The target is a DUF4258 domain-containing protein from Methanomicrobia.

Target sequence: MKLLKNIKKSISGSRYNITLHARKEMSPKEDDISEKELIGAILNGKIIEDYADDKPFPSCLIFGMTEEGRPIHAVCAYSKEDDATIIITTYEPDAIRWNDYRRRI

Starting minibinder sequence: NREEQKETVKYVIKKSKEYLNGDSSLEDVGRVLYRAIYVYEPVIGVTQDELDEARKSPKFKEFLRNLIKRLEEWLKQ

Predicted complex (target, then binder):
Amino acid sequence: MKLLKNIKKSISGSRYNITLHARKEMSPKEDDISEKELIGAILNGKIIEDYADDKPFPSCLIFGMTEEGRPIHAVCAYSKEDDATIIITTYEPDAIRWNDYRRRI
Amino acid sequence: NREEQKETVKYVIKKSKEYLNGDSSLEDVGRVLYRAIYVYEPVIGVTQDELDEARKSPKFKEFLRNLIKRLEEWLKQ
């Protein structure tokens, strides 16, 4: 519960970093996700998988929708020390692999 | 800090071994590795580009075995 609040707060405050890996996934060659789409989906999103034991920072899988109705998954870690979010991975979930974009098949 | 680095290295080893044993997915080990590299690249000794190439390769399991060996040696220091 606090993890999601901290992620959204740091995102709203522009305290976040997108990894090189995630930026490659966002490219037009991959899922073609704009930064605006990603941020909006996270800010309106919910945690669907919790990775509380991840090191060095806890992380989670967030599901959210863009304004256009596009489903977005983002793996986000939160650094308490930096009060900042690291967006490790993002993609548009495939309906073949996910029920309602929330539960793995 | 050094203690957080050790905890991260131990976690990378643990998750890499889980993948090698068939007990976890490529997504799980990828999540752990990309995070660890982003935070502690000099310690992990692998770039994100190198990981990108390795996980598409049929030799990815050998890549993980070599990484585990090096990180276990790092822990002895």

All structures and effects on binding described here come from computation rather than experiment.

The first variant, Y11->N, is expected to be a weaker binder than the starting design. The tyrosine, on the binder's first helix, lies along target loop residues D53, D54 and K55 and hydrogen bonds to D54. Asparagine touches only K55, probably because it is too short to span the loop. Y11 is retained.

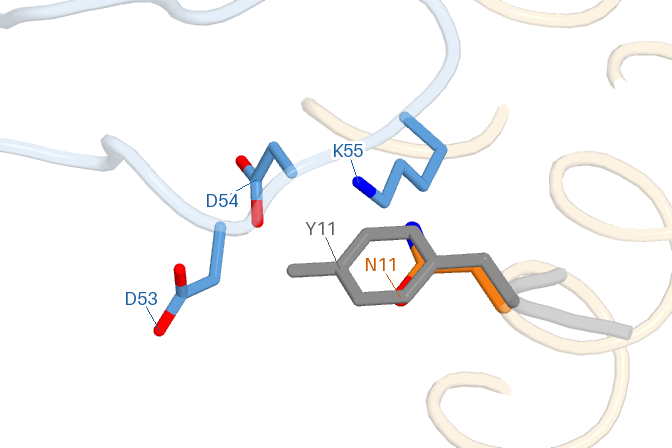
Y11->N beside target D53, D54 and K55, with the old side chain in gray, the new one in orange and target residues in blue. The close-ups each come from a single predicted structure, whose polar contacts are dashed; the description keeps to bonds found in a majority of the models.

Y40->L is predicted to be tolerated. The tyrosine sits in a binder loop and rests against target P56, whereas leucine makes no lasting contact. Binder E4 also leaves P56, while binder Y38 gains a hydrogen bond to target N17. The contact at position 40 appears dispensable, but with nothing gained overall, the starting design stays.

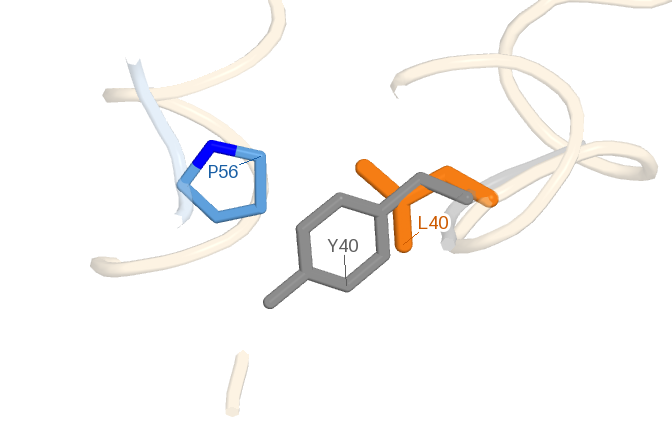
Y40->L near target P56.

E4->N/Q48->I comes out far behind in the prediction and is dropped. Originally, binder E4 touches target P56 and lies near the like-charged target E81, while Q48, on the binder's third helix, hydrogen bonds to the backbone of target L20 and H21. The variant cannot be placed reliably on the target. Isoleucine's side chain cannot form those bonds, but either substitution could be responsible.

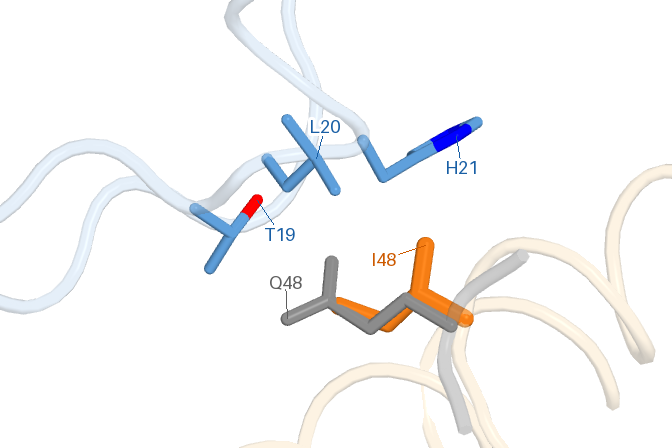
Q48->I with target T19, L20 and H21.

R31->E gives a large predicted loss. From the binder's second helix, the arginine lies against target strand residues Y51 and V75 and forms a salt bridge with target D54. With glutamate, no dependable binding arrangement emerges. The charge reversal probably turns attraction to D54 into repulsion, and the shorter side chain would cover less of the strands. R31 is kept.

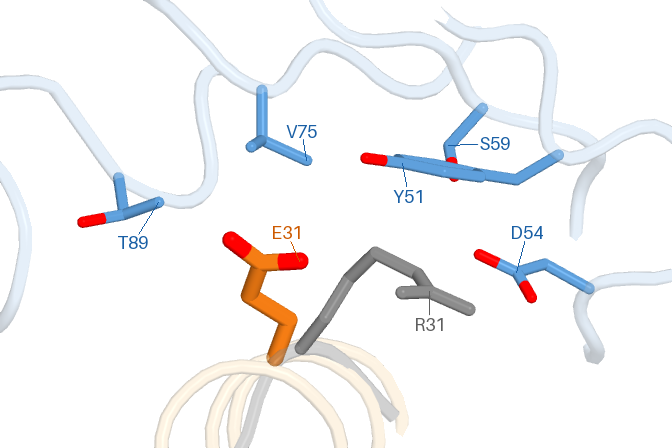
R31->E with target Y51, D54, S59, V75 and T89.

S16->L/P42->E is predicted to be advantageous and becomes the best design so far. Neither position, 16 in the binder's first helix or 42 in a loop, contacts the target consistently before or after. Binder Y38 does gain contact and a hydrogen bond with target N17. An indirect effect on the binder's fold is possible, but the contacts do not settle the cause or which substitution matters.

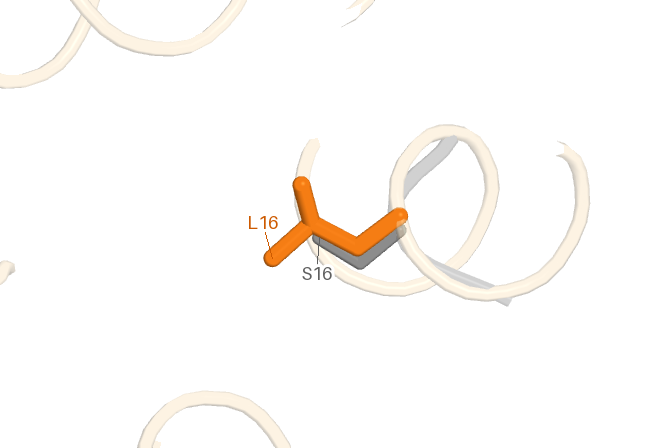
S16->L, with no target residue near enough to be drawn.

Y34->S/R55->E is expected to be a much weaker binder than the best design so far. Y34, on the second helix, lies against target H21 and hydrogen bonds to it; serine keeps the contact without the bond. Binder R55, on the third helix, only grazes H21, and glutamate makes no persistent contact. Binder Q48 also loses its bonds to the target backbone. Removing the ring may unsettle this whole patch, although the substitutions are not separated. Neither is kept.

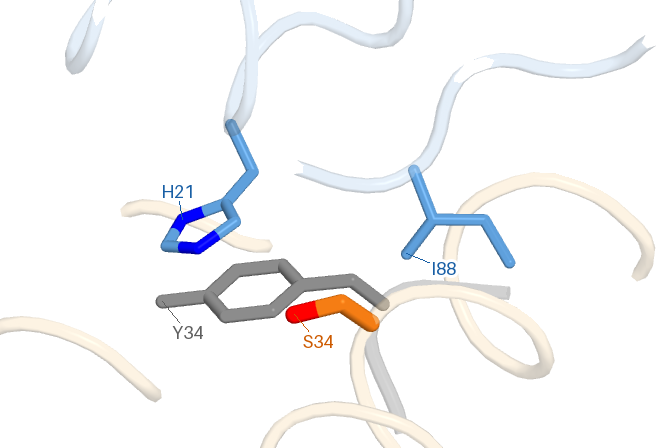
Y34->S with target H21 and I88.

Q48->E brings a predicted gain and is carried forward. Like glutamine, glutamate touches target L20 and hydrogen bonds to the backbone of L20 and H21. These residues begin a target helix, where exposed backbone NH groups generally welcome a negative charge, so the carboxylate may make the same bonds more favorable. Elsewhere, binder T8 replaces E4 against target P56, while the salt bridge from binder E27 to target R97 and the hydrogen bond from binder Y38 to target N17 lapse.

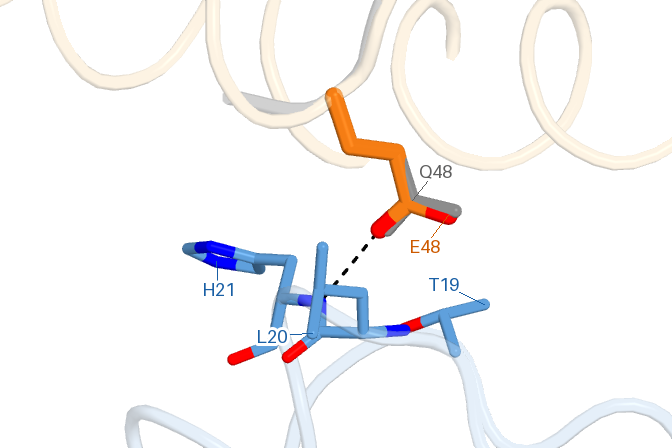
Q48->E with target T19, L20 and H21.

Y11->H/R31->N is predicted to be severely damaging and is set aside. Of their earlier target partners, H11 keeps only K55 and N31 only V75, so both positions let go of target D54. Binder R35 also loses its hydrogen bond to the backbone of target F57. The shorter side chains seem unable to hold this region, though their shares of the loss are unknown.

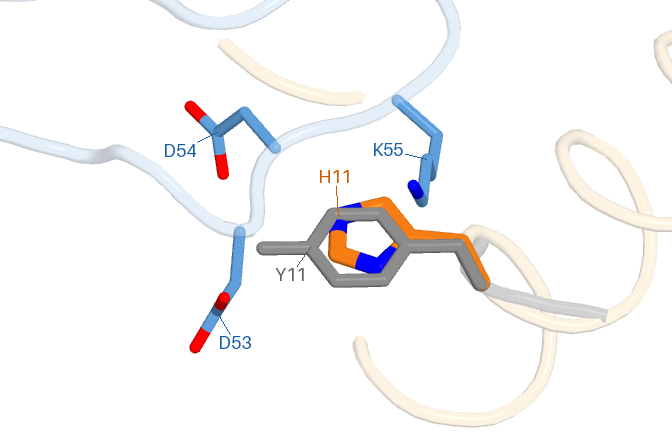
Y11->H with target D53, D54 and K55.

With E48->M, the binder falls far behind the best design so far in the prediction. Methionine lies against target T19, L20 and H21 but forms none of glutamate's hydrogen bonds to the backbone. Broader nonpolar contact apparently cannot replace them, even though binder E27 regains its salt bridge with target R97. E48 stays.

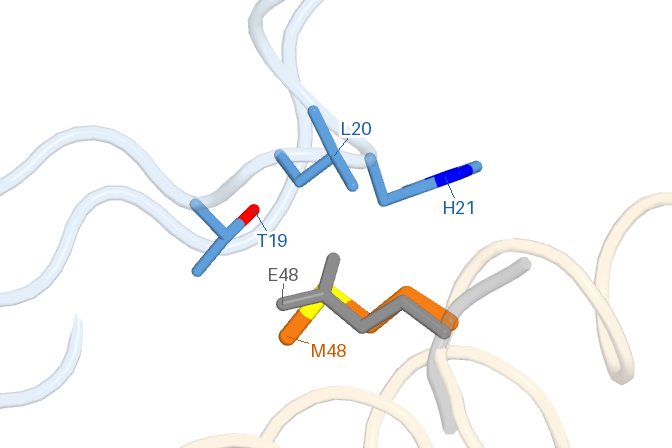
E48->M with target T19, L20 and H21.

Y11->E/E48->T also produces a large predicted loss and is discarded. The modelled complex is too uncertain for new contacts to be read. Glutamate at binder position 11 would replace the ring with a negative charge beside target D53 and D54, and threonine may be too short to reach the backbone of target L20 and H21. Either could account for the result.

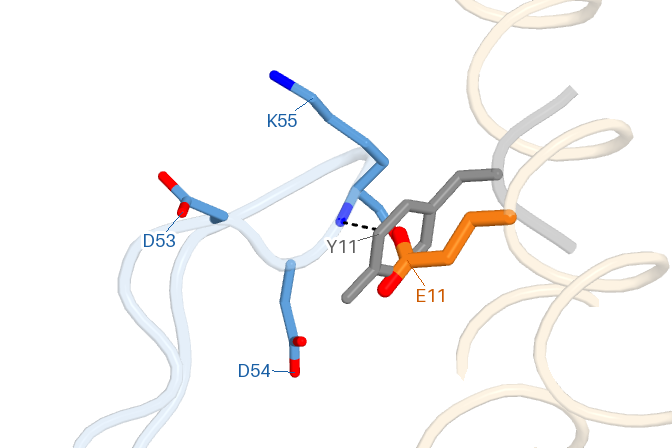
Y11->E with target D53, D54 and K55.

Y34->D is expected to weaken binding greatly. In the best design so far, the tyrosine rests against target H21 without a steady hydrogen bond, and aspartate loses the contact altogether. Binder R35 and Y38 also slip away from target A77 and N17, respectively. Together with the earlier serine variant, this suggests that the ring's bulk helps seat the second helix. Y34 is retained.

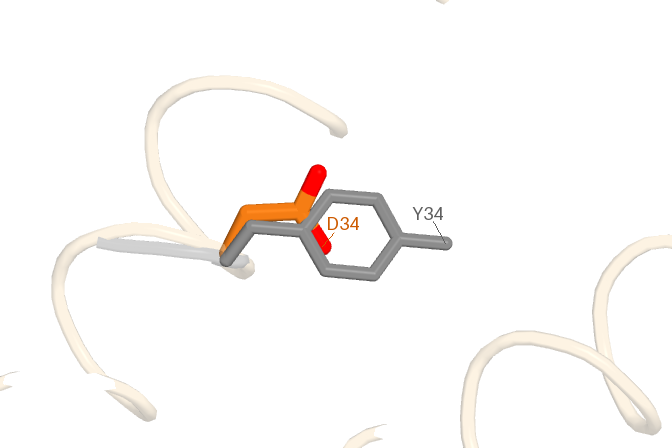
Y34->D, with the old binder laid onto the new pose and no target residue close enough to be drawn.

E48->L is predicted to be highly damaging and is not adopted. Leucine still touches target L20, but the hydrogen bonds to the backbone of L20 and H21 disappear, as does the contact of binder T8 with target P56. As with methionine, a nonpolar side chain probably leaves the target's backbone groups without a partner.

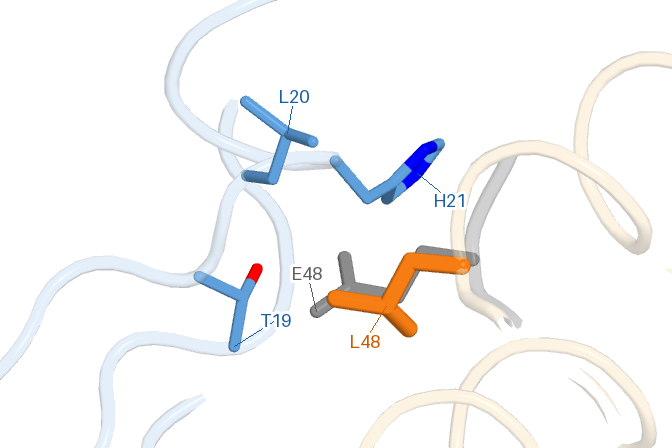
E48->L with target T19, L20 and H21.

R35->N comes out ahead in the prediction and becomes the best design so far. The arginine, on the second helix, touches target D54, P56, A77 and I88, forms a salt bridge with D54, and hydrogen bonds to S59 and the backbone of F57. Asparagine keeps only the F57 bond and the I88 contact. Meanwhile, binder Y34 reaches target I88, binder E27 regains target R97, and binder T8 shifts from target P56 to K55. The compact amide may let the helix settle better while avoiding the cost of burying a long, charged side chain.

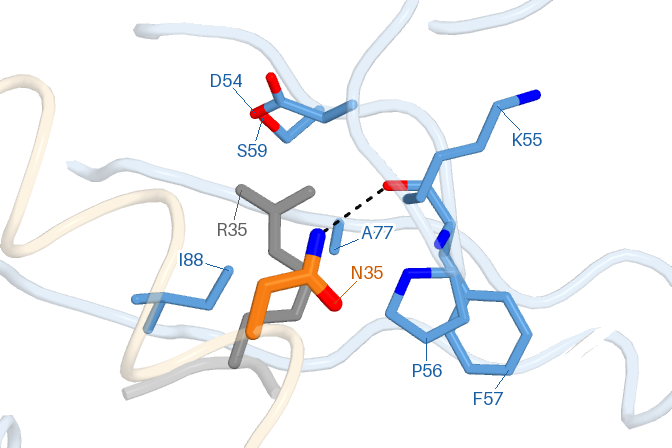
R35->N with target D54, K55, P56, F57, S59, A77 and I88.

For R31->H/Y38->R, the prediction is a large loss. Histidine preserves the contacts with target Y51 and V75 but offers D54 a hydrogen bond in place of a salt bridge. At position 38, also on the second helix, arginine keeps target T19 and I86 but loses N17. A loss of charge pairing with D54 would fit the other position 31 variants, although R38 may contribute. Neither is carried forward.

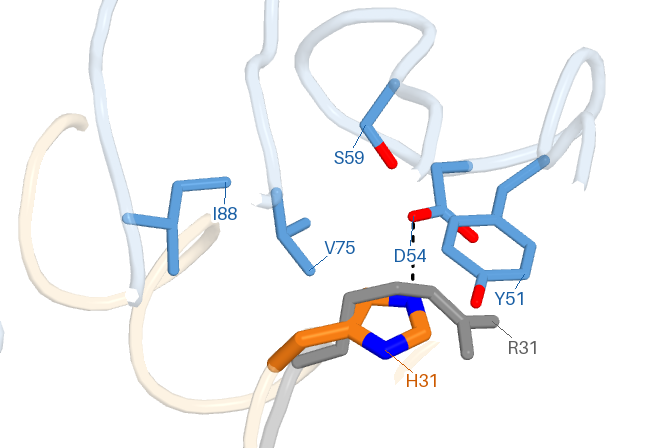
R31->H with target Y51, D54, S59, V75 and I88.

A36->I is expected to be a weaker binder. The alanine, on the second helix, just brushes target K55 and P56, and isoleucine contacts both more fully. However, binder Y11 loses target D53 and its hydrogen bond to D54, bonding to the K55 backbone instead, and binder T8 loses K55. The added bulk probably disturbs the fit against this loop, so alanine stays.

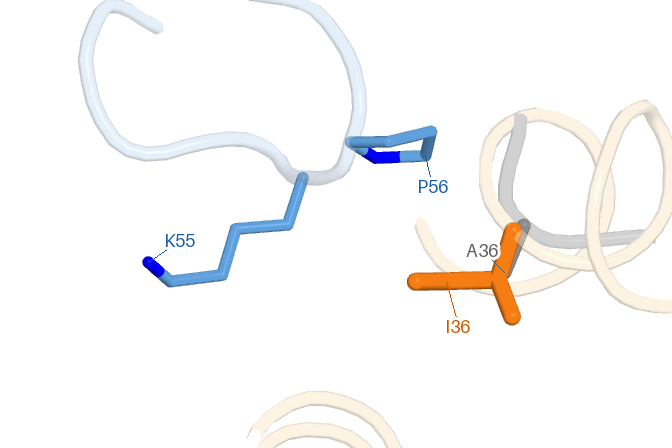
A36->I with target K55 and P56.

Y38->P is predicted to be damaging. The tyrosine covers target N17, T19 and I86, none of which proline holds. Binder V39 and Y40 also lose target F57 and P56, respectively, despite new contacts from binder E7 to target K55 and binder N35 to F57. Proline lacks a backbone NH and may distort the end of the helix. Y38 is kept.

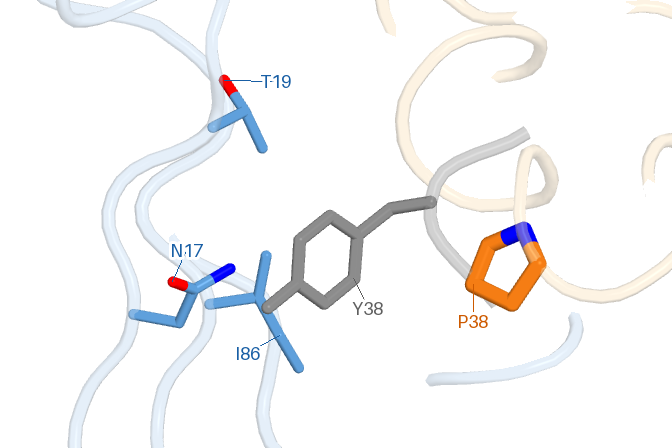
Y38->P with target N17, T19 and I86.

Y38->Q/D52->G leaves predicted binding about unchanged. Glutamine retains only target I86 among the tyrosine's partners. On the third helix, glycine gives up the aspartate's hydrogen bond to target H21 and salt bridge with K24, and binder E27 loses target R104. These interactions seem individually inessential, perhaps because binder D49 still pairs with K24. The best design so far is not replaced.

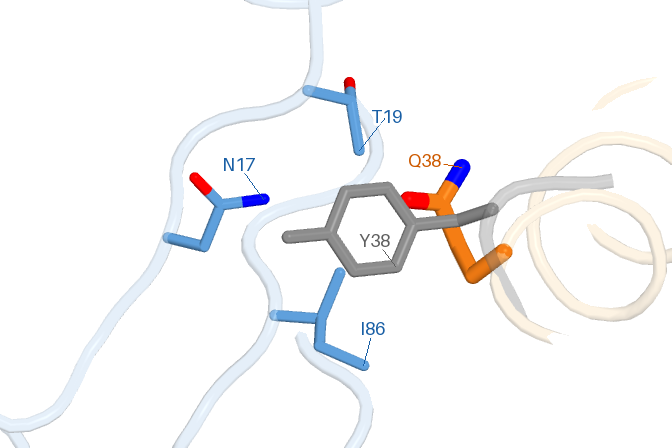
Y38->Q with target N17, T19 and I86.

Y38->I/R55->L is predicted to be tolerated but offers no advantage and is not kept. Isoleucine trades target N17 and T19 for the nonpolar F57 and I88 while keeping I86. Leucine loses the arginine's faint contact with target H21, and binder E48 no longer rests against target L20. Position 38 appears able to use either neighboring surface, unless the substitutions offset each other.

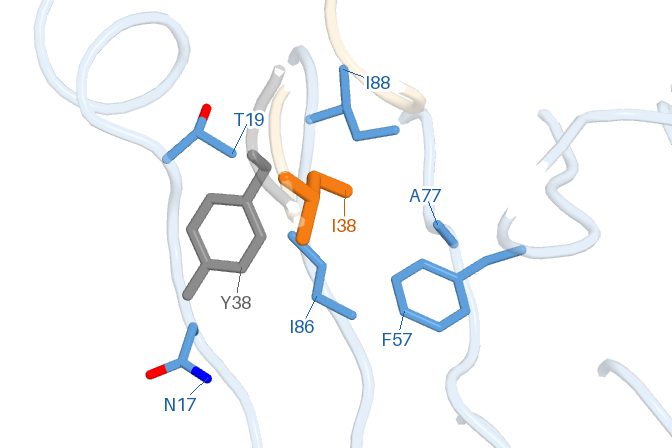
Y38->I with target N17, T19, F57, A77, I86 and I88.

A36->V comes out behind in the prediction and is dropped. Valine sits against target P56, where alanine only skims K55 and P56. No other contacts change, so they do not explain the loss. Both valine and isoleucine are bulkier than alanine and less favorable in a helix, and either property could be responsible.

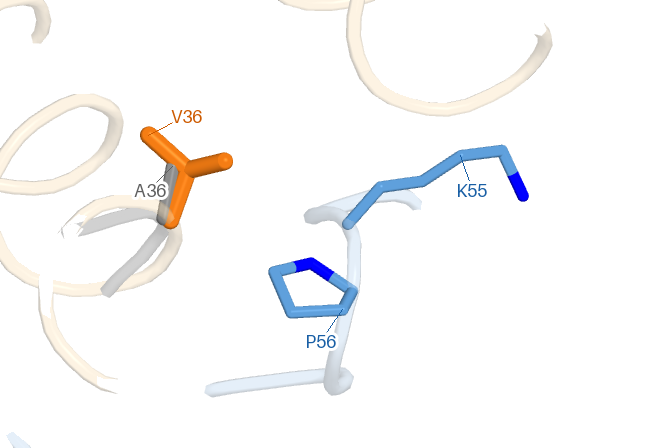
A36->V with target K55 and P56.

The best design overall carries S16->L/R35->N/P42->E/Q48->E. It is expected to be a much stronger binder than the starting design, and its interface is modelled with confidence.

Final sequence: NREEQKETVKYVIKKLKEYLNGDSSLEDVGRVLYNAIYVYEEVIGVTEDELDEARKSPKFKEFLRNLIKRLEEWLKQ

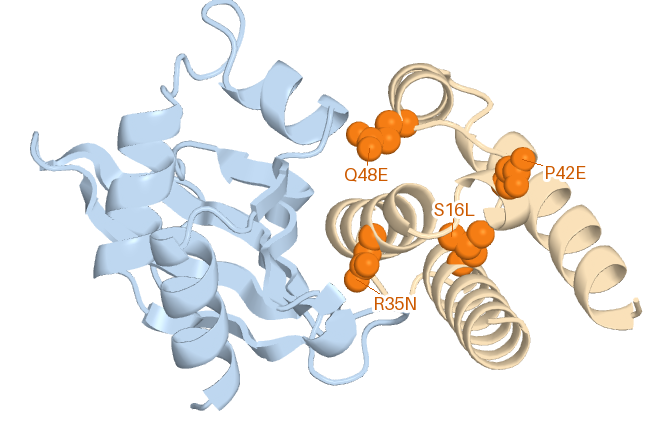
The whole final complex, with the target in pale blue, the binder in pale orange and side chains that differ from the start as orange spheres.

The predictions favor a binder that holds two regions of this target. Around target D54, they favor a long, positive side chain at binder position 31, pairing with D54 and lying across Y51 and V75, and a tyrosine at position 11 spanning D53 to K55. Nearby, position 35 does better with asparagine than arginine, keeping the bond to the target's F57 backbone with less bulk. At the target helix bearing L20 and H21, they favor a hydrogen bond acceptor at binder position 48, glutamate over glutamine, and an aromatic ring at position 34 against H21.

Binder positions 38, 40, 52 and 55 appear more permissive, though the tolerated changes at 38, 52 and 55 were made only in pairs. L16 and E42 are favored together, without direct target contact. The predictions argue against a negative charge at 31, nonpolar side chains at 48, short replacements for the tyrosines at 11 and 34, branched side chains in place of A36, and proline at 38.